The binder covers a two-part surface on a Toprim domain-containing protein from unclassified Candidatus Bathyarchaeota: an N-terminal helix mixing acidic and hydrophobic side chains, and a neighboring loop near the C-terminus. All structures and binding effects here are predicted, not measured.

Target: MKWSLERIELLIDVLDELFREWRDGACIVVEGRRDREALEALGLKTGVVAFKTLNCCMSDAIERLRYKDRVIILTDFDREGEELASRISEVLTKRGVDVNLELRRKLSHILRGEVKGFEDLGPLLDRLSARFKISLTPFAVGYTRRLGENP

Starting nanobody: QVQLVETGGGLVQAGGSLRLSCAASGRTDSIRGMAWFRQAPGTEREFVALIIGRFLLIYADSVKGRFVISRDNDKNMAYLQMNSLKSEDTAIYYCGAGTKKFGIYLTNADEPDYWGQGTQVTVSS

Computed backbone of the complex, before any changes:
Amino acid sequence: MKWSLERIELLIDVLDELFREWRDGACIVVEGRRDREALEALGLKTGVVAFKTLNCCMSDAIERLRYKDRVIILTDFDREGEELASRISEVLTKRGVDVNLELRRKLSHILRGEVKGFEDLGPLLDRLSARFKISLTPFAVGYTRRLGENP
Amino acid sequence: QVQLVETGGGLVQAGGSLRLSCAASGRTDSIRGMAWFRQAPGTEREFVALIIGRFLLIYADSVKGRFVISRDNDKNMAYLQMNSLKSEDTAIYYCGAGTKKFGIYLTNADEPDYWGQGTQVTVSS
């Protein structure tokens, strides 16, 4: 697989869209704890839920998300993650939640075969930064969430 | 049309710091990236730093570790924090912006579609 500065810029465009959505109050759902930690390292300090850490049945876990206005689903980029994303989306949409699957689809396409999920994104970004002599740093992303985020 | 205005230049002693700002106005939704260039008398305009989105930062080797570029997209502002300034940093600093599909090419002085008027930075010993 071949990376280029253009492919890296496309990846950055999608990540920037993700952070804008997060800043504007979207709740981000990832699969596991390490995926959440990876997003926190990129600057998303709150508003990220690790679905599989909820330690309850599938239906109860999904019900905990029903109060969110907008949810972005970023489960792992494999078959299981896609099936999970579809299942969460189906239930939440019936509850009137605004669900975004588009960002997952874009990332899956750009990242195809490179990472299974967000826990692997950091190491990938480090390799790309070194190889292309660029900086891909979370410190440039110090966004503050806007109105609508309540604990 | 995009208009760019640089501020923050001035006289500073070697080892000091300055923060440059670039305010963008007009059709700012078309901007792919924002870059800083500089030009000393008798030289060509030289790339300093580029920011694309919030994550992708590119620096000239001569300023790595001393300068930090950042951006506030809500305010259409780009910033250049210049630390550990040296006499060779003395130049007019220009903010440039590009609207082409990819911003990565904005490291070349021929690529920005819009330029500010420039702000003078003078570093004395």
């Amino acid at each position: 697989m071949k990376w280029s500065l253009e492919r890296i810029e496309l990846l950055i465009d999608v990540l920037d869209e993700l952070f804008r959505e997060w800043r504007d109050g979207a709740c981000i759902v990832v699969e596991g704890r390490r995926d959440r930690e990876a997003l926190e390292a990129l600057g998303l300090k709150t508003g990220v839920v690790a679905f599989k850490t909820l330690n309850c049945c599938m239906s109860d876990a999904i019900e905990r998300l029903r109060y969110k206005d907008r949810v972005i689903i970023l489960t792992d980029f494999d078959r299981e993650g896609e099936e999970l994303a579809s299942r969460i989306s189906e239930v939440l949409t019936k509850r009137g939640v605004d669900v975004n699957l588009e960002l997952r689809r874009k990332l899956s396409h750009i990242l195809r075969g490179e990472v299974k999920g967000f826990e692997d994104l950091g190491p990938l970004l480090d390799r790309l930064s070194a190889r292309f002599k660029i900086s891909l740093t979370p410190f440039a992303v110090g966004y503050t969430r806007r109105l609508g985020e309540n604990p | 049309q995009v208009q760019l205005v640089e501020t923050g230049g001035g006289l500073v002693q070697a080892g000091g710091s300055l923060r440059l700002s670039c305010a963008a106005s007009g059709r700012t939704d078309s901007i792919r990236g924002m870059a800083w260039f500089r030009q000393a008398p008798g030289t060509e305009r030289e790339f300093v730093a580029l920011i694309i989105g919030r994550f992708l930062l590119i620096y000239a080797d001569s300023v790595k570790g001393r300068f930090v570029i950042s951006r506030d997209n809500d305010k259409n502002m780009a910033y250049l924090q210049m630390n550990s300034l040296k006499s060779e940093d003395t130049a007019i600093y220009y903010c440039g912006a590009g609207t082409k599909k990819f911003g990565i090419y904005l490291t070349n002085a021929d690529e920005p579609d819009y330029w500010g008027q420039g702000t003078q930075v003078t570093v004395s010993s």

Numbering is sequential along each chain, not by an antibody scheme. The binder's CDR2 spans both parts of the site, while CDR3 lies against the helix and R32 in CDR1 forms salt bridges with target E9 and D13. Each variant changes the best design so far, called the parent.

## Variant 1

Changing R to T at position 54 and F to R at position 102 is predicted to destabilize the complex greatly. In the parent, binder R54 hydrogen-bonds to target Y143, and binder F102 rests on helix residues E6, E9 and L10. The variant cannot be placed reliably, so its contacts are unknown.

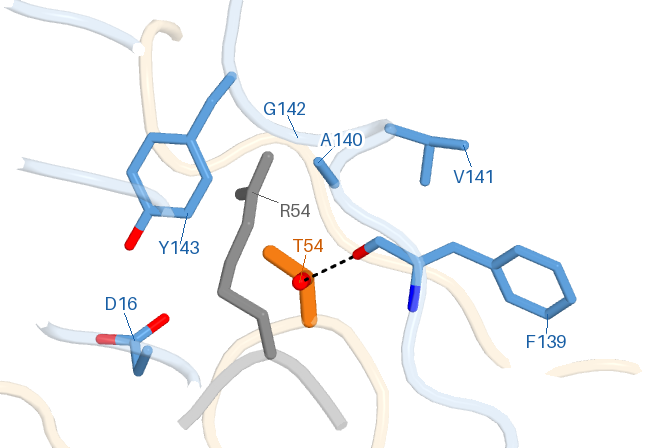
R to T at position 54 near target D16, F139 and Y143, with the old side chain gray, the new one orange and target residues blue. Only one of the repeated predictions is pictured each time, with dashes for its possible hydrogen bonds; only those that persist from model to model count as bonds in the text.

## Variant 2

With G to L at position 53 and F to R at position 102, the design comes out far behind in the prediction. Binder L53 adds contacts with target I12, D13 and D16, but R102 only grazes E9, and binder Y105 loses its hydrogen bond to E6. Arginine's favorable charge apparently cannot replace the ring's packing, though leucine may also crowd the helix.

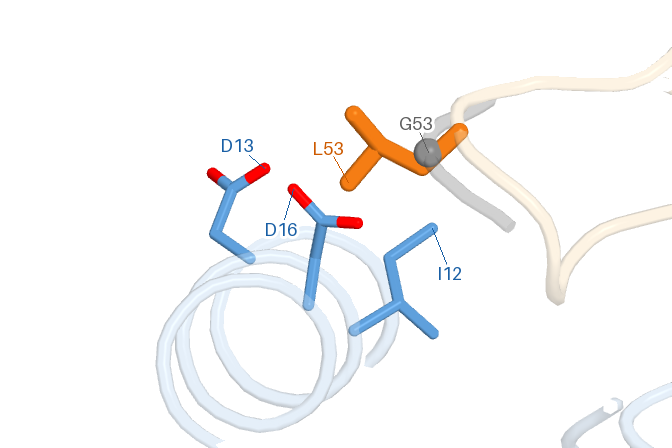
G to L at position 53, beside target I12, D13 and D16.

## Variant 3

L to F at position 57 plus I to K at position 104 is expected to give a weaker binder. Residue 57 keeps its backbone hydrogen bond to target S135, but K104 gives up isoleucine's contacts with target L5, E6 and E9. The pose shifts, and binder F102 leaves E6 and L10, suggesting that isoleucine helps seat CDR3.

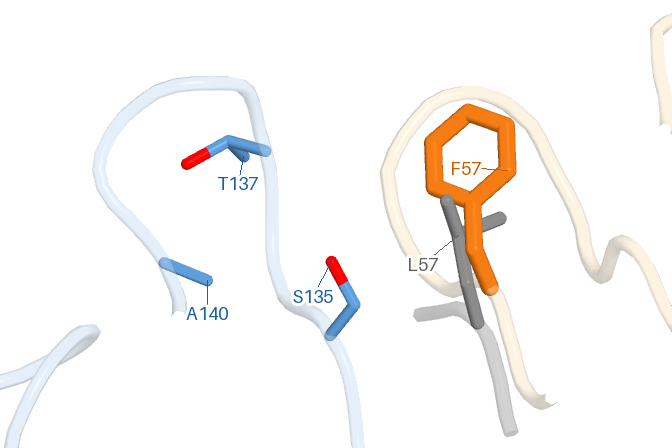
L to F at position 57, near target S135 and T137.

## Variant 4

Changing L to S at position 57 and P to V at position 112 is predicted to stabilize the complex. Serine keeps the backbone bond to target S135 without leucine's packing, and binder R54 gains contact with target F19. Neither residue at 112 touches the target steadily, so the contacts do not clearly explain the gain. Both changes enter the parent.

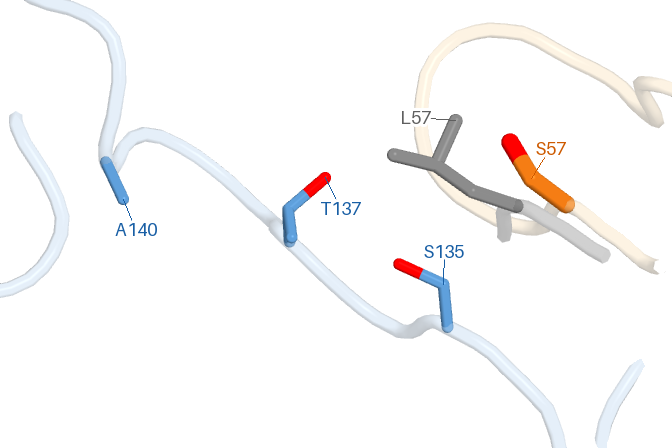
L to S at position 57, near target S135 and T137.

## Variant 5

R to H at position 54 with L to R at position 56 is expected to make a much weaker binder. The parent's R54 lies against target F19 and Y143, and its L56 against I12 and L136. No dependable pose emerges, but putting a charge between those last two hydrophobic residues is plausibly costly.

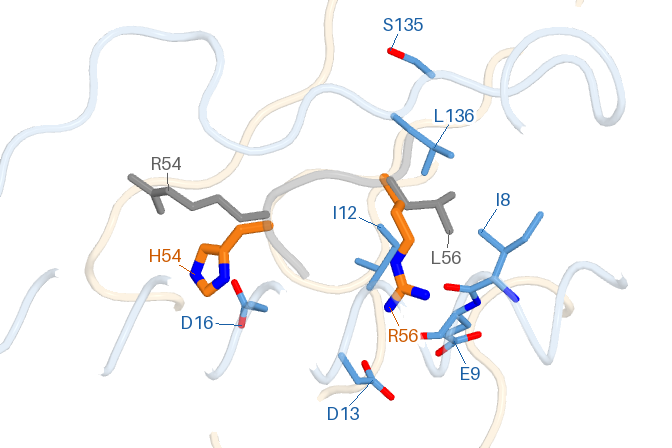
L to R at position 56 and R to H at position 54, laid onto the parent's pose near target I12, D16 and L136.

## Variant 6

The prediction is essentially unchanged by R to V at position 54 and F to W at position 55. Binder V54 leaves target F19, makes a backbone bond with F139 and removes a positive charge near R23. Binder W55 keeps the backbone bond to T137 and reaches I12 and L15. This region seems adaptable, but the parent stays.

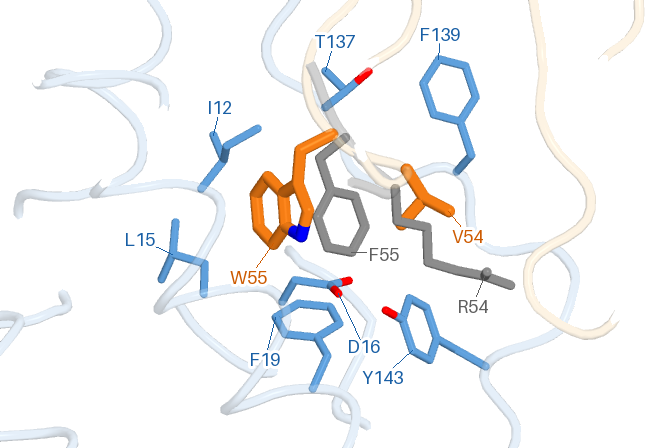
F to W at position 55 and R to V at position 54, among target I12, D16, F19 and F139.

## Variant 7

F to R at position 55 and S to L at position 57 come out about level with the parent in the prediction. Arginine trades the ring's contact with target F19 for a salt bridge to D16 and hydrogen bonds to the loop backbone. Leucine again leans on target S135. New polar contacts may only repay the cost of shedding water, and neither change is kept.

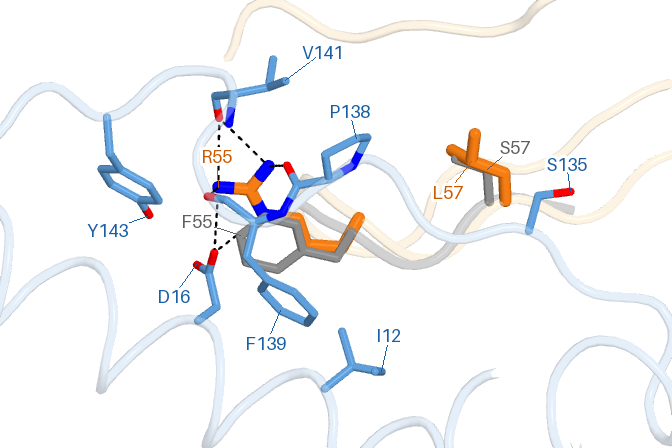
F to R at position 55 and S to L at position 57, with target D16, S135 and F139.

## Variant 8

Changing S to D at position 57 and I to L at position 58 is predicted to destabilize the complex severely. Their contacts with target S135 and I134 persist, while binder I104 loses its packing against E6 and E9. Leucine's different branching could disturb the fit, but the local contacts leave the cause unclear.

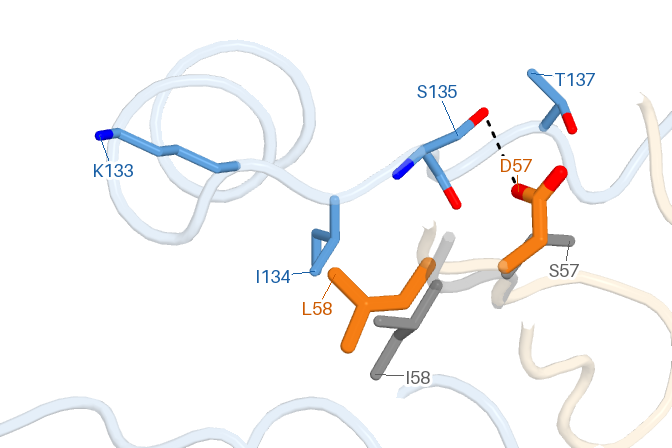
S to D at position 57 and I to L at position 58, beside target I134 and S135.

## Variant 9

A much weaker binder is expected from F to L at position 102 and G to S at position 103. Leucine no longer reaches target L10. Serine preserves the backbone bond to target E9, but neighboring I104 stops packing against E6 and E9. CDR3 may need the larger ring, glycine's backbone freedom, or both.

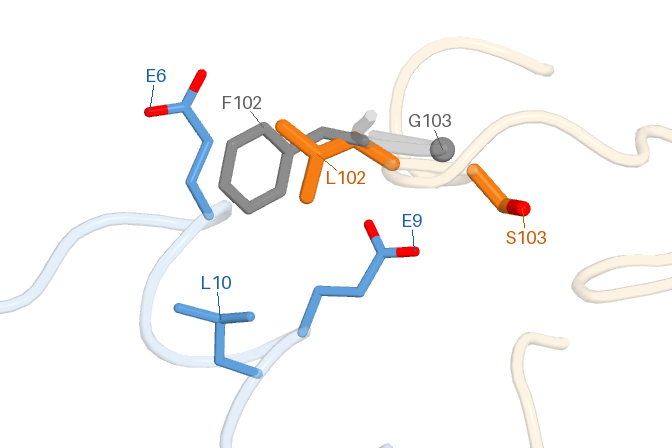
F to L at position 102 and G to S at position 103, against target E6, E9 and L10.

## Variant 10

With F to Y at position 55 and Y to W at position 105, the design falls far behind in the prediction. Binder Y55 holds the loop but loses target D16 and F19. Binder W105 only brushes target E6, without tyrosine's hydrogen bond. Both changes reduce contact with the helix, and either could be responsible.

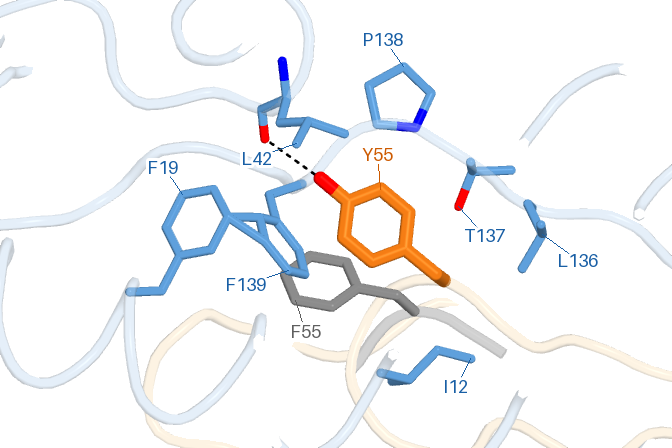
F to Y at position 55, near target F19, T137 and F139.

## Variant 11

F to Y at position 102 and Y to L at position 105 are predicted to destabilize the complex substantially. Binder Y102 keeps phenylalanine's partners, whereas L105 loses hold of target E6, and binder F55 leaves D16. The lost tyrosine at 105 is the likelier cause, although it is not tested alone.

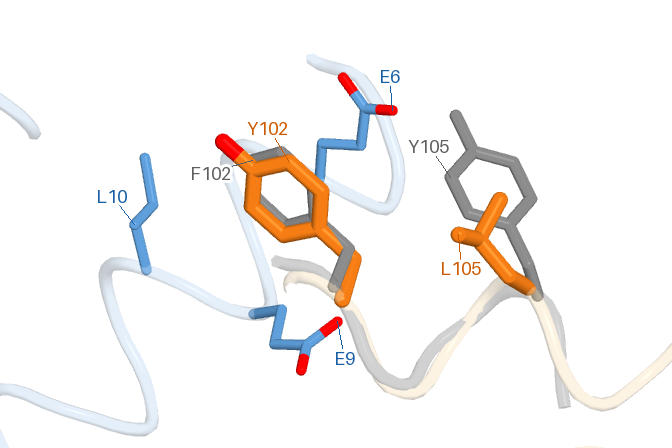
F to Y at position 102 and Y to L at position 105, by target E6, E9 and L10.

## Variant 12

Changing S to R at position 57 and Y to F at position 105 yields a design expected to be a weaker binder. Arginine adds a hydrogen bond to the backbone of target T137. Phenylalanine still touches target E6 but has no hydroxyl to donate to it, which again suggests that this bond matters.

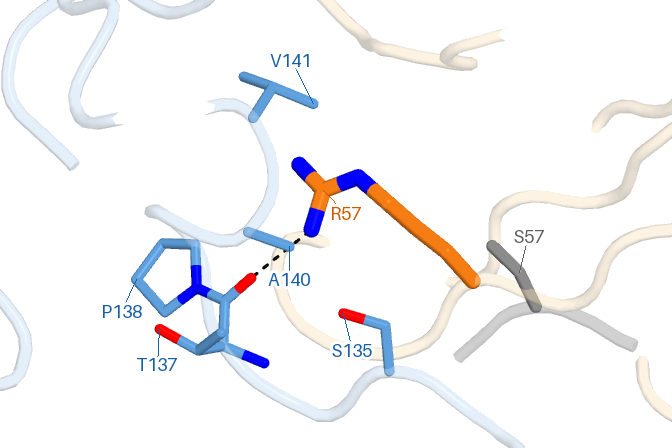
S to R at position 57, near target S135 and T137.

## Variant 13

I to T at position 52 with F to L at position 55 comes out ahead in the prediction. Threonine keeps isoleucine's contact with target E9 and adds a hydrogen bond, which suits a carboxylate. Leucine trades target F19 and P138 for I12 and T137. Binder R54 moves away from the like-charged R23 and bonds to the backbone of F139 and V141, while binder L56 reaches I8. Either change could drive the gain, and both enter the parent.

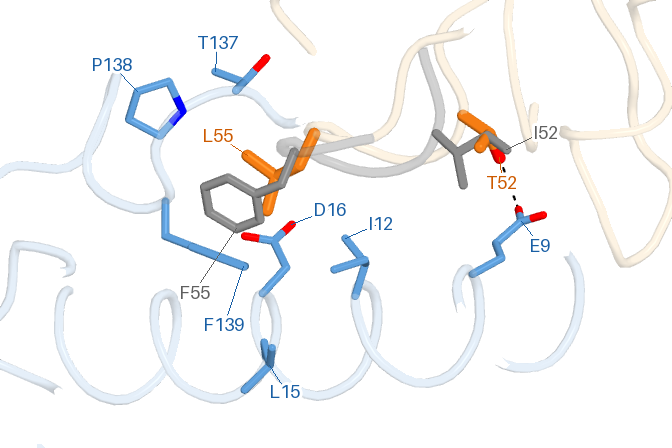
F to L at position 55 and I to T at position 52, with target E9, I12, D16 and F139.

## Variant 14

T to S at position 52 and F to V at position 102 are predicted to destabilize the complex sharply. Serine keeps the hydrogen bond to target E9 but loses threonine's packing. Valine loses E6 and L10, and binder L56 leaves I8. Both smaller side chains probably cover too little of the helix.

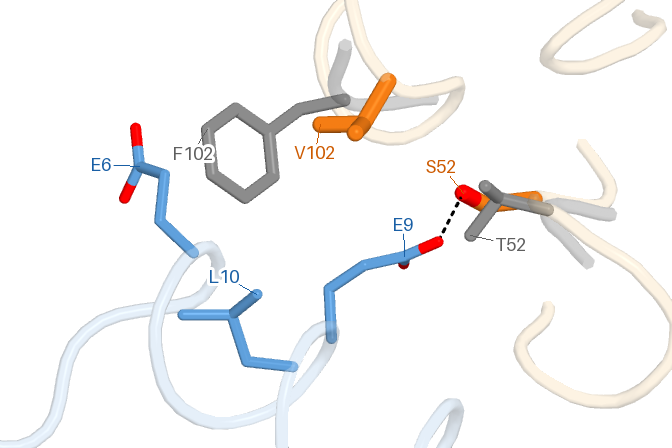
F to V at position 102 and T to S at position 52, near target E6, E9 and L10.

## Variant 15

Changing L to I at position 56 and I to T at position 104 is expected to give a far weaker binder. The parent's L56 spans target I8, E9, I12, I134 and L136, and its I104 meets L5 and E9. Neither replacement makes steady contact. Since isoleucine is as hydrophobic as leucine, shape may matter at 56, though threonine at 104 could explain the loss instead.

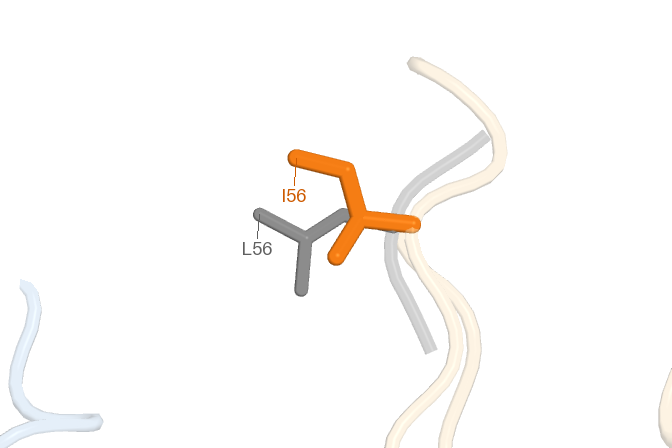
L to I at position 56, with the old binder laid onto the new pose and no target residue close enough to draw.

## Variant 16

I to K at position 58 and I to N at position 104 finish far behind in the prediction. Both parent isoleucines touch target L5, with I58 also meeting I134. The variant has no trustworthy pose, plausibly because polar side chains suit this hydrophobic patch poorly.

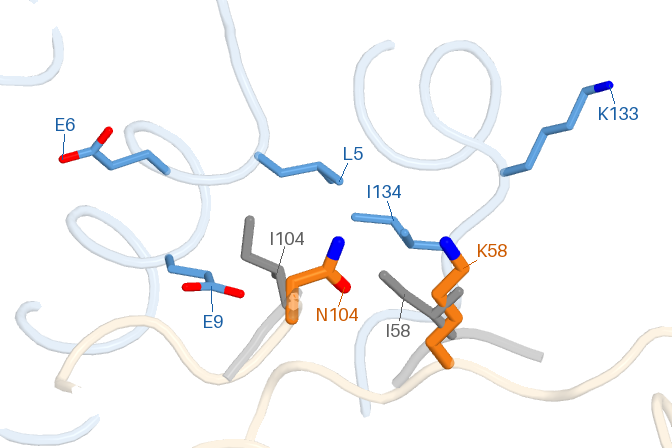
I to N at position 104 and I to K at position 58, near target L5, E9 and I134.

## The resulting design

Variant 13 is the best overall and is expected to be a much stronger binder than the start, with a confidently modelled interface. It carries T52, L55, S57 and V112.

Final sequence: QVQLVETGGGLVQAGGSLRLSCAASGRTDSIRGMAWFRQAPGTEREFVALITGRLLSIYADSVKGRFVISRDNDKNMAYLQMNSLKSEDTAIYYCGAGTKKFGIYLTNADEVDYWGQGTQVTVSS

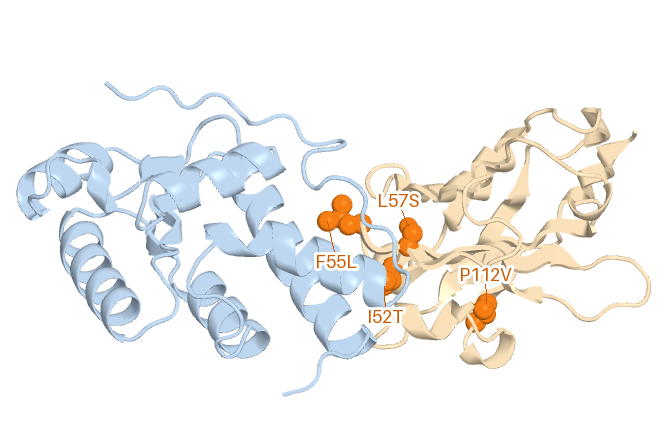
The final complex, with the target pale blue, the binder pale orange and changed side chains as orange spheres.

Because the changes come in pairs, preferences at single positions are inferences. On the helix, the predictions favor combining packing with polar contacts to the acids. Target E9 is central, engaging binder R32, T52 and the backbone of G103 and I104. Binder 102 appears to need an aromatic ring across E6, E9 and L10, and 105 a tyrosine that hydrogen-bonds to E6.

Between helix and loop, the predictions favor binder L56, I58 and I104 against target L5, I8, I12, I134 and L136. Binder 55 and 57 hold target T137 and S135 through backbone bonds and allow more variety, with leucine and serine in the best design. Binder R54 pairs with target D16 and bonds to the loop, though valine is tolerated alongside W55.

The predictions argue against charged or polar residues at binder 56, 58 and 104, smaller or charged residues at 102, and losing the hydroxyl at 105.